Q: The target is a sugar metabolism transcriptional regulator from Pseudomonadota: MILSELTGYLAEHGRVALKDLSYRFDASPDALRGMLATLERKGRIRRVEGGAACAATCSKCDPDAMETYEWLGQARPDADPSP

The starting binder is an antibody Fv: VH: QVQLVQSGAEVKKPGASVKVSCKASGYGSTNLNISWVRQAPGQGLEWMGVIYRDGIAEYAQKLQGRVTMTTDTSTSTAYMELRSLRSDDTAVYYCARYTQRGLDVWGQGTTVTVSS VL: DIQMTQSPSSLSASVGDRVTITCRASEDVRKFVSWYQQKPGKAPKLLIYAADKLQTGVPSRFSGSGSGTDFTLTISSLQPEDFATYYCQQDHDKTTFGQGTKLEIK

Structure prediction before any mutation:
Amino acid sequence: MILSELTGYLAEHGRVALKDLSYRFDASPDALRGMLATLERKGRIRRVEGGAACAATCSKCDPDAMETYEWLGQARPDADPSP
Amino acid sequence: QVQLVQSGAEVKKPGASVKVSCKASGYGSTNLNISWVRQAPGQGLEWMGVIYRDGIAEYAQKLQGRVTMTTDTSTSTAYMELRSLRSDDTAVYYCARYTQRGLDVWGQGTTVTVSS
Amino acid sequence: DIQMTQSPSSLSASVGDRVTITCRASEDVRKFVSWYQQKPGKAPKLLIYAADKLQTGVPSRFSGSGSGTDFTLTISSLQPEDFATYYCQQDHDKTTFGQGTKLEIK
Repeated sequence: MILSELTGYLAEHGRVALKDLSYRFDASPDALRGMLATLERKGRIRRVEGGAACAATCSKCDPDAMETYEWLGQARPDADPSP
Repeated sequence: QVQLVQSGAEVKKPGASVKVSCKASGYGSTNLNISWVRQAPGQGLEWMGVIYRDGIAEYAQKLQGRVTMTTDTSTSTAYMELRSLRSDDTAVYYCARYTQRGLDVWGQGTTVTVSS
Repeated sequence: DIQMTQSPSSLSASVGDRVTITCRASEDVRKFVSWYQQKPGKAPKLLIYAADKLQTGVPSRFSGSGSGTDFTLTISSLQPEDFATYYCQQDHDKTTFGQGTKLEIK
């Protein structure tokens, strides 16, 4: 249920911050990270660097606020773990 | 080009354990996710679990508590251990490479016979 | 666990026939469905992934379709070498196989 809804939301939006997911699903970041880790292991999403432009000049950047996930699509030809 | 070669057939008594190995070789054979699937005589395929390259495993709920899956990255070998064997664990045990595309490379199978 | 129910359990068909095998998931699995062919005494072979994508090296007479809960595998013109058992598999949450469909060539 929630895994299907989380997957659908990521597939629809492409790139989503963890805080937005926490707000959307009314769930703690830690609960979401468990599900997101499973999706990462299956190759469906990846965690991406956020705040790159901020890191050069901003001492107040919260790395957790920048935690972002990108939808990789299902069964991409080159998405398997082979080199 | 990846090949998966499994250990040989095993005959076990009820209550024993079995550990099947699955060695990966060939181009692209490092850091694989390996699923384990078994098939009892005359029956369909039953997923047992997956061991991911990061060492985390997921198990079929039916087997939770009786199965352990591990990897040895230095030898490119995955292992599946099934404990407290029963006669209905008699099956051919397959390893397969798990990818987003599914199980695209399979081992030759290992026959495990559990008989009193 | 997500159940995958295949239909029919077995069927007989002639060379040249169009064959359709169906699979229904107990809950929405999106397009995370694969199809496998297994011949007696051999390991399964991946045919279709992501519900409708053909695996490299698989003949184009094989095709898949579906999303959500209802999926089909179609063989457009049955060949003698297509005698086998076919399995659907969901990979949305853990993995579950259908019970299999035995295809016999008349």

Where do they meet?

A: The target's site includes helical residues from Leu3 to Gly8, a basic stretch with Arg41, Lys42 and Arg44, and Trp71 on a strand, followed by the loop from Gly73 to Arg76. Binder residues are marked VH or VL, and numbering is sequential along each chain. All structures and outcomes here are computed predictions, with no measured affinity behind them.

Q: What does the first round, VL Lys31His in CDR-L1, do?

A: Computed binding stays about level. The lysine only grazes target Gln74, and histidine finds no lasting contact, so little is lost and nothing is added. The starting design remains the incumbent, meaning the best so far and the base for the next mutation.

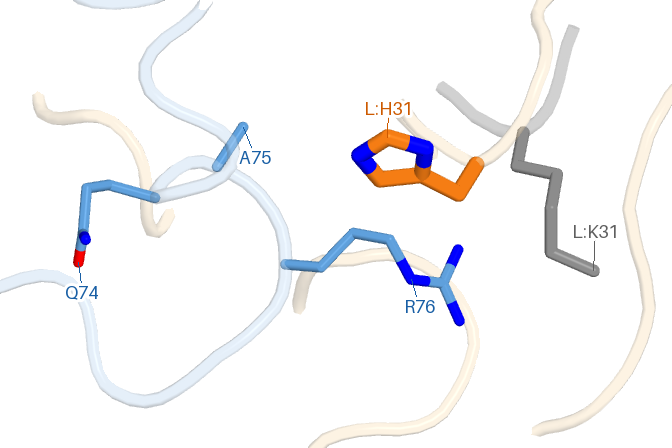
VL Lys31His, with the old side chain gray, the new one orange, and target Gln74, Ala75 and Arg76 blue. Dashes in these pictures mark polar contacts in a single prediction; the text goes by what most predictions agree on, which may be fewer bonds.

Q: And VH Gly28Asn, in CDR-H1?

A: There is no real change in computed binding. Glycine has no stable partner on the target, and asparagine merely brushes target Asp80, outside the main site. Glycine stays.

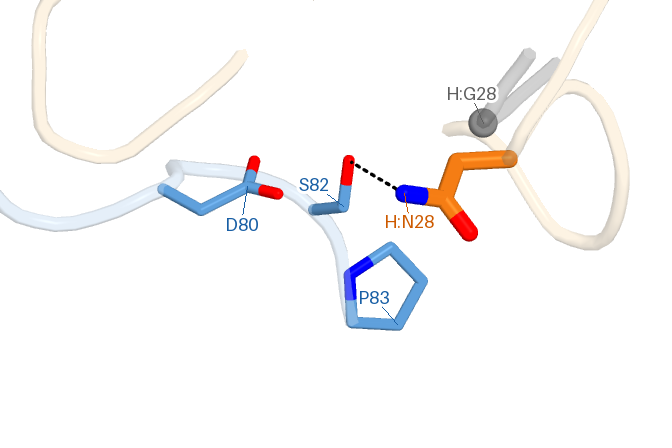
VH Gly28Asn with target Asp80, Ser82 and Pro83.

Q: What about VH Glu58Thr, in CDR-H2?

A: Computed binding goes down sharply, and the mutation is dropped. The glutamate forms a salt bridge with target Lys42, which a short, neutral threonine cannot replace. That charge pairing may matter in this design, but the variant cannot be placed reliably on the target, so the cause is uncertain.

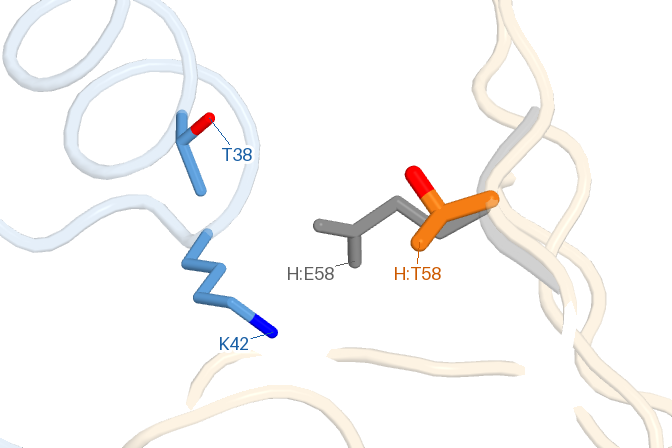
VH Glu58Thr laid onto the earlier design's pose, with target Thr38 and Lys42.

Q: How does VL His92Gln, in CDR-L3, fare?

A: Computed binding goes up, making this the incumbent. Histidine rests against target Ser4 and makes a backbone hydrogen bond to target Arg44. Glutamine keeps that bond and gives up the packing, while VL Arg30 gains hydrogen bonds to the side chain and backbone of target Ser4. The benefit may be indirect, with removal of the ring letting the arginine settle against the helix.

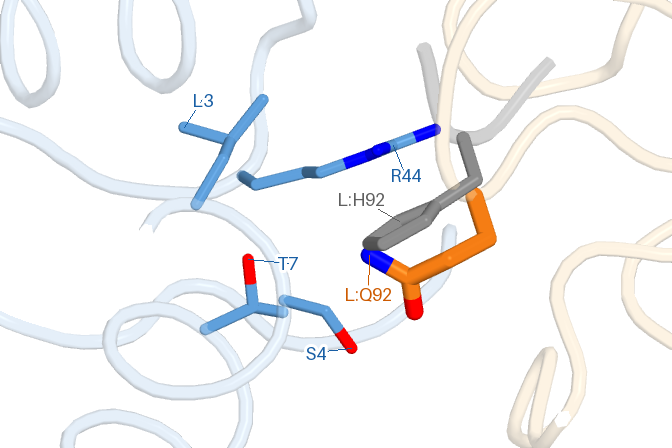
VL His92Gln with target Leu3, Ser4, Thr7 and Arg44.

Q: What happens with VH Gln100Asn in CDR-H3 together with VL Arg30Leu in CDR-L1?

A: The pair leaves computed binding about where it was, and neither is kept. VH Gln100 lies against target Ala75. Asparagine instead hydrogen-bonds to the backbone of target Gly43 and Gly73, and meets Gln74 through packing and a backbone hydrogen bond. VL Leu30 retains the arginine's contact with target Thr7 but loses the bonds to Ser4.

Elsewhere, VL Phe32 picks up target Thr7 and VL Asp93 picks up target Leu3, while VH Asp54 stops packing against target Arg41. Gains and losses may cancel, though this round cannot separate the mutations.

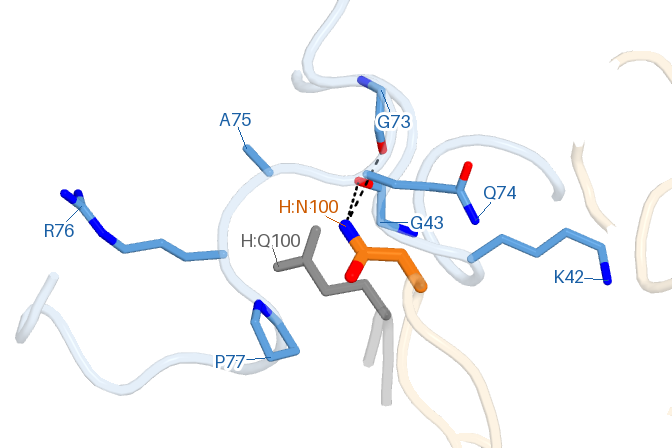
VH Gln100Asn with target Gly43, Gly73, Gln74 and Ala75.

Q: What does VL Phe32Trp do in CDR-L1?

A: It brings computed binding down, so phenylalanine stays. Either ring sits against target Arg44, Trp71 and Gln74, and the variant even adds a contact between VL Asp93 and target Leu3. The contacts do not explain the decline; perhaps the larger ring fits the same space less comfortably.

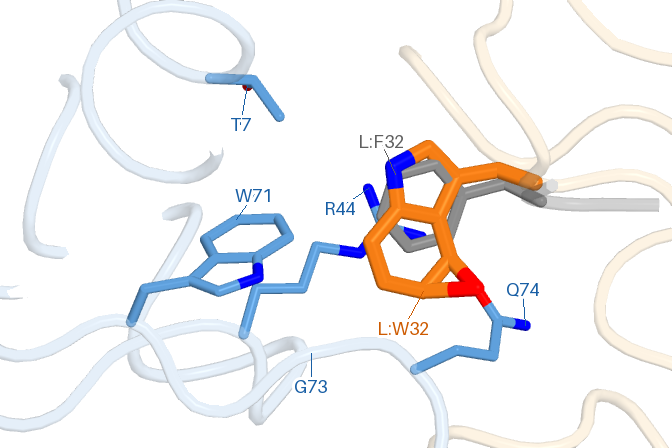
VL Phe32Trp with target Arg44, Trp71 and Gln74.

Q: And VL Asp91Thr, in CDR-L3?

A: Computed binding falls a long way, and the incumbent stands. The aspartate forms salt bridges with target Lys42 and Arg44, plus a backbone hydrogen bond to Arg44. The threonine variant has no trustworthy modelled position, so its contacts cannot be read. A likely cause is the loss of a negative charge where these positive side chains converge.

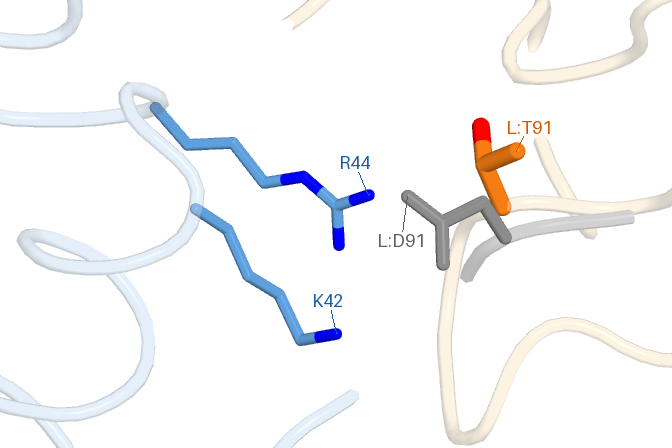
VL Asp91Thr laid onto the earlier design's pose, with target Lys42 and Arg44.

Q: How about VH Gly28Glu combined with VL Gln92Glu?

A: Together they send computed binding down, and both are discarded. VH position 28 goes from skimming target Pro83 to skimming Pro81 and Ser82, and VL position 92 keeps its backbone hydrogen bond to target Arg44. Those contacts offer no clear explanation. Neither glutamate gains a salt bridge, so unpaired charge could be a cost, but the blame cannot be assigned to either one.

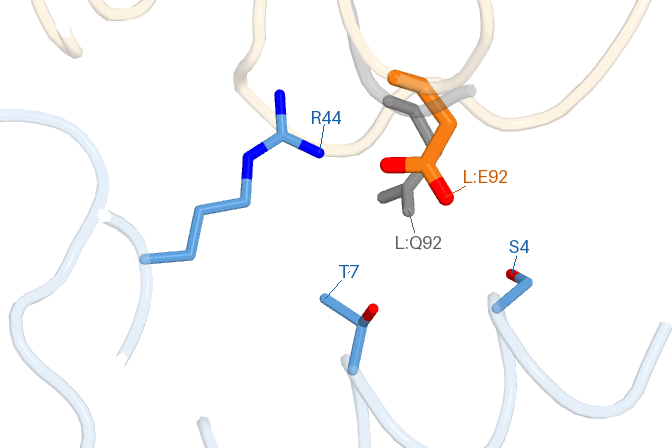
VL Gln92Glu with target Ser4, Thr7 and Arg44.

Q: What comes of VL Arg30Phe?

A: Computed binding rises, and this becomes the incumbent. Arginine hydrogen-bonds to target Ser4 and touches Thr7, whereas phenylalanine lies across Ser4, Thr7 and Gly8. Small residues leave a helix surface open to a flat ring, which may cover it better than arginine or the earlier leucine, whose packing reaches only Thr7.

The surroundings shift too. VL Asp91 adds a backbone hydrogen bond to target Lys42, VL Asp93 meets target Leu3, and VL Gln92 trades its bond to target Arg44 for packing against Thr7. VH Glu58 loses its salt bridge to target Lys42, so that bridge appears dispensable in this setting.

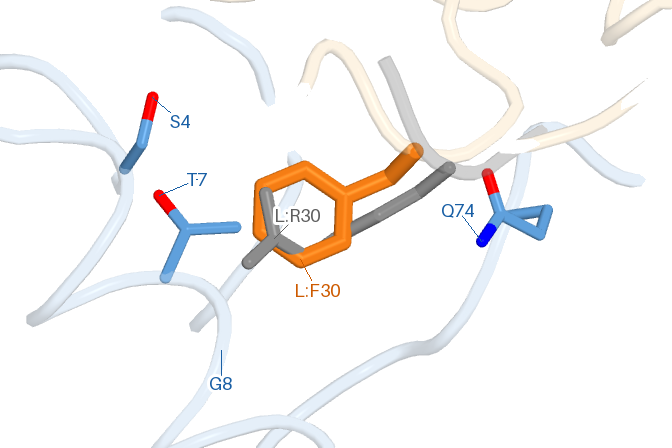
VL Arg30Phe with target Ser4, Thr7 and Gly8.

Q: What about VH Arg101Trp, in CDR-H3?

A: Computed binding holds roughly steady, so the incumbent is unchanged. Arginine makes only glancing contact with target Arg76, Pro77 and Asp78, and tryptophan settles against Pro77. Aromatic rings often pair well with proline, but this contact brings no evident benefit.

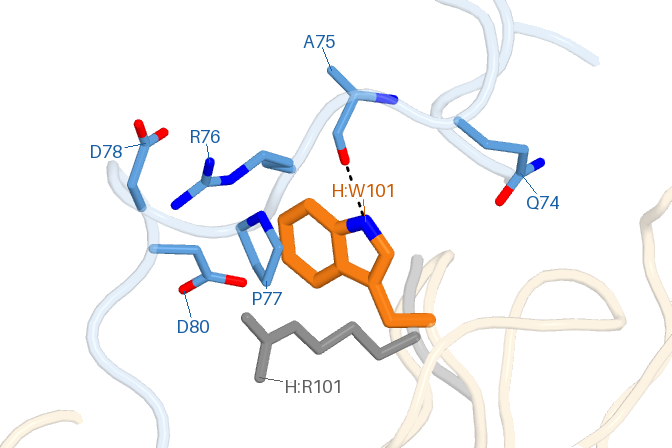
VH Arg101Trp with target Arg76, Pro77 and Asp78.

Q: And VH Arg101Trp together with VL Lys31Thr?

A: Computed binding goes up, and both mutations enter the incumbent. In place of the arginine's faint contacts, VH Trp101 hydrogen-bonds to the backbone of target Gln74 and leans on Arg76. VL Thr31 hydrogen-bonds to target Gln74, which the lysine hardly reaches, and framework residue VL Tyr49 gains packing against target Arg76.

Since tryptophan alone changes little, threonine makes the difference in its presence, perhaps by holding the target loop where the ring can engage it. Whether threonine would help alone is unknown.

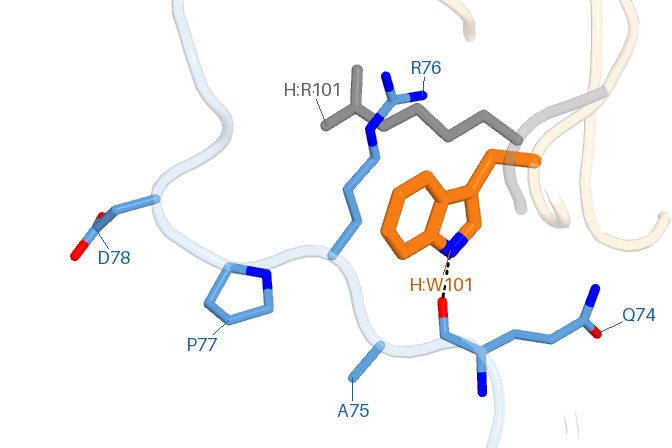
VH Arg101Trp with target Gln74, Ala75, Arg76 and Pro77.

Q: How does VH Arg97Leu, in CDR-H3, turn out?

A: It makes little difference to computed binding. Neither side chain holds a contact with the target, which may be why removing the charge goes unnoticed. Arginine is retained.

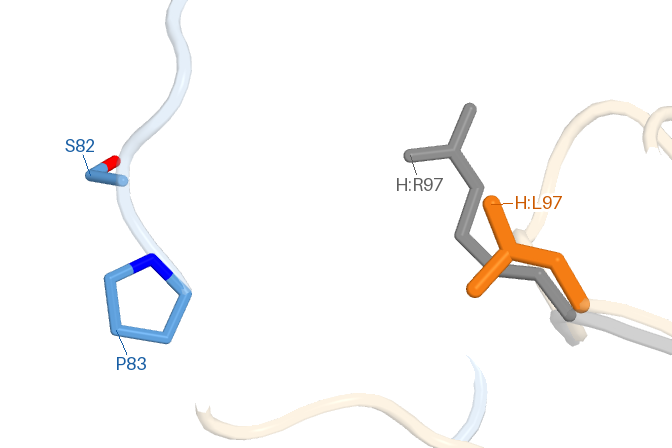
VH Arg97Leu with target Ser82 and Pro83.

Q: What does VH Tyr27His do in CDR-H1?

A: Again computed binding is essentially unmoved. Neither ring engages the target consistently, and the incumbent keeps its tyrosine.

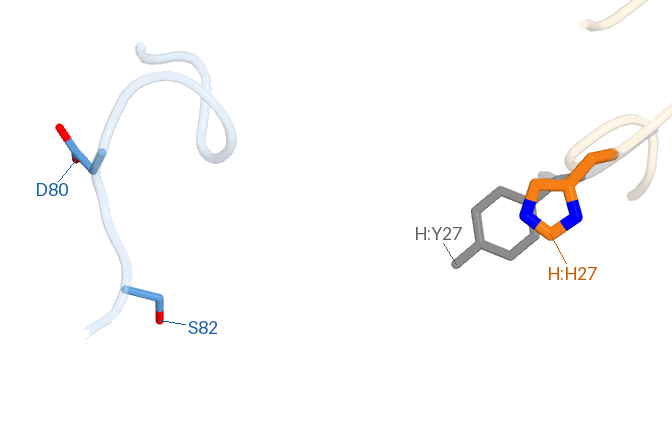
VH Tyr27His with target Asp80 and Ser82.

Q: And VH Tyr52Leu, in CDR-H2?

A: Computed binding drops steeply, so tyrosine stays. Both residues sit against target Arg41, but with leucine, VH Tyr98 loses its packing against target Lys42. An aromatic face can attract arginine's flat, positive group in a way leucine cannot. Losing that attraction, along with the neighboring contact, plausibly accounts for the fall.

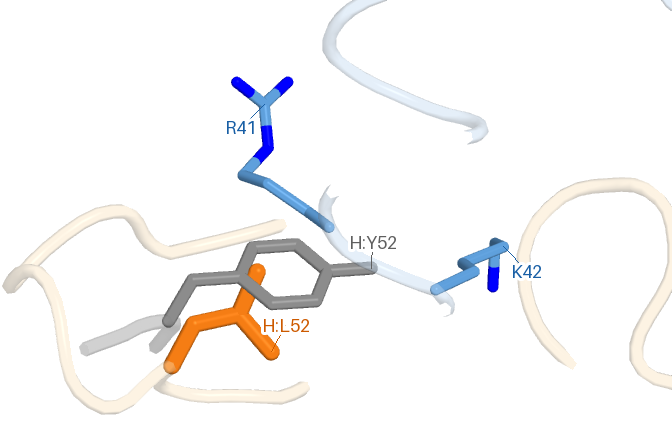
VH Tyr52Leu with target Arg41 and Lys42.

Q: What happens with VL Asp91Ser and VL Asp93Asn, both in CDR-L3?

A: Computed binding goes down by a wide margin, and neither is carried forward. VL Ser91 hydrogen-bonds to target Arg44 through side chain and backbone, but the salt bridges to Lys42 and Arg44 disappear, as does the backbone bond to Lys42. VL Asn93 touches target Leu3 just as aspartate does.

VH Asp54 also loses its packing against target Arg41. Several gains fail to compensate: VH Glu58 regains its bridge to target Lys42, VH Trp101 reaches target Ala75, and VL Gln55 hydrogen-bonds to target Arg76. The earlier threonine result points toward the charge at VL position 91, though a contribution from VL Asp93Asn cannot be excluded.

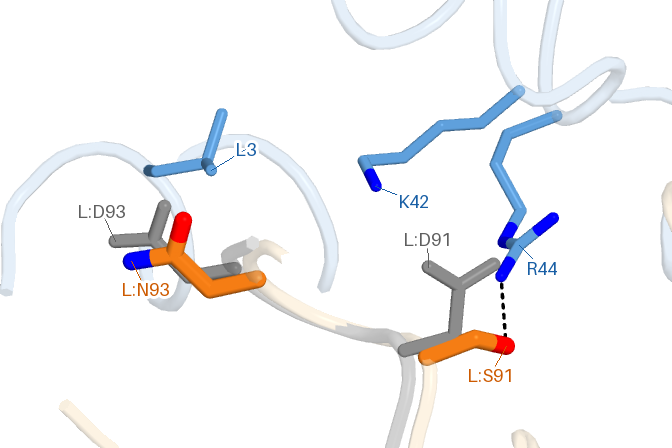
VL Asp91Ser and VL Asp93Asn with target Leu3, Lys42 and Arg44.

Q: Which design comes out best overall?

A: The one carrying VH Arg101Trp, VL Arg30Phe, VL Lys31Thr and VL His92Gln: VH: QVQLVQSGAEVKKPGASVKVSCKASGYGSTNLNISWVRQAPGQGLEWMGVIYRDGIAEYAQKLQGRVTMTTDTSTSTAYMELRSLRSDDTAVYYCARYTQWGLDVWGQGTTVTVSS VL: DIQMTQSPSSLSASVGDRVTITCRASEDVFTFVSWYQQKPGKAPKLLIYAADKLQTGVPSRFSGSGSGTDFTLTISSLQPEDFATYYCQQDQDKTTFGQGTKLEIK

Its computed binding is far above that of the start, and its interface is predicted with confidence.

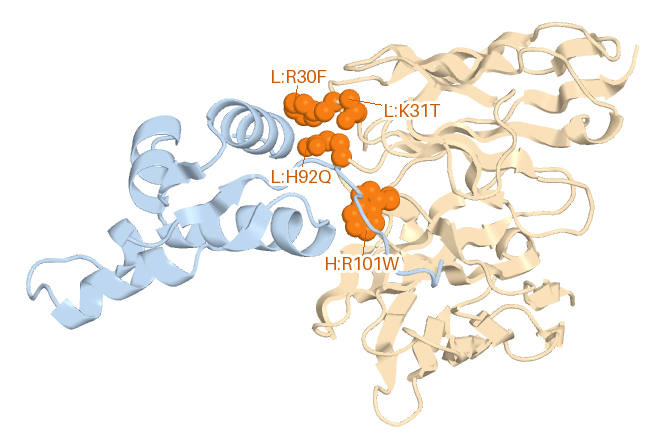
The final complex, with the target pale blue, the binder pale orange and the side chains that differ from the start as orange spheres.

Q: So what does this target want from a binder?

A: At the basic stretch, the predictions favor well-placed acids and aromatic rings. VL Asp91 pairs with target Lys42 and Arg44, VH Tyr52, Asp54 and Ile56 gather around target Arg41, and VH Tyr98 lies against target Lys42.

On either side, they favor phenylalanine at VL position 30 across the target's Ser4 to Gly8 helix face, and at VL position 32 against target Arg44, Trp71 and Gln74. Neutral, polar VL Gln92 ends up hydrogen-bonded to target Thr7. The target's Gln74 to Arg76 loop suits the small hydroxyl side chain of VL Thr31 combined with the broad ring of VH Trp101.

The predictions argue against neutralizing VL Asp91, replacing VH Tyr52 with leucine, enlarging VL Phe32 to tryptophan, or adding glutamates together at VH position 28 and VL position 92. VH Glu58 also looks safer kept, even though its salt bridge comes and goes. Single mutations at peripheral VH positions 27, 28 and 97 bring no predicted gain.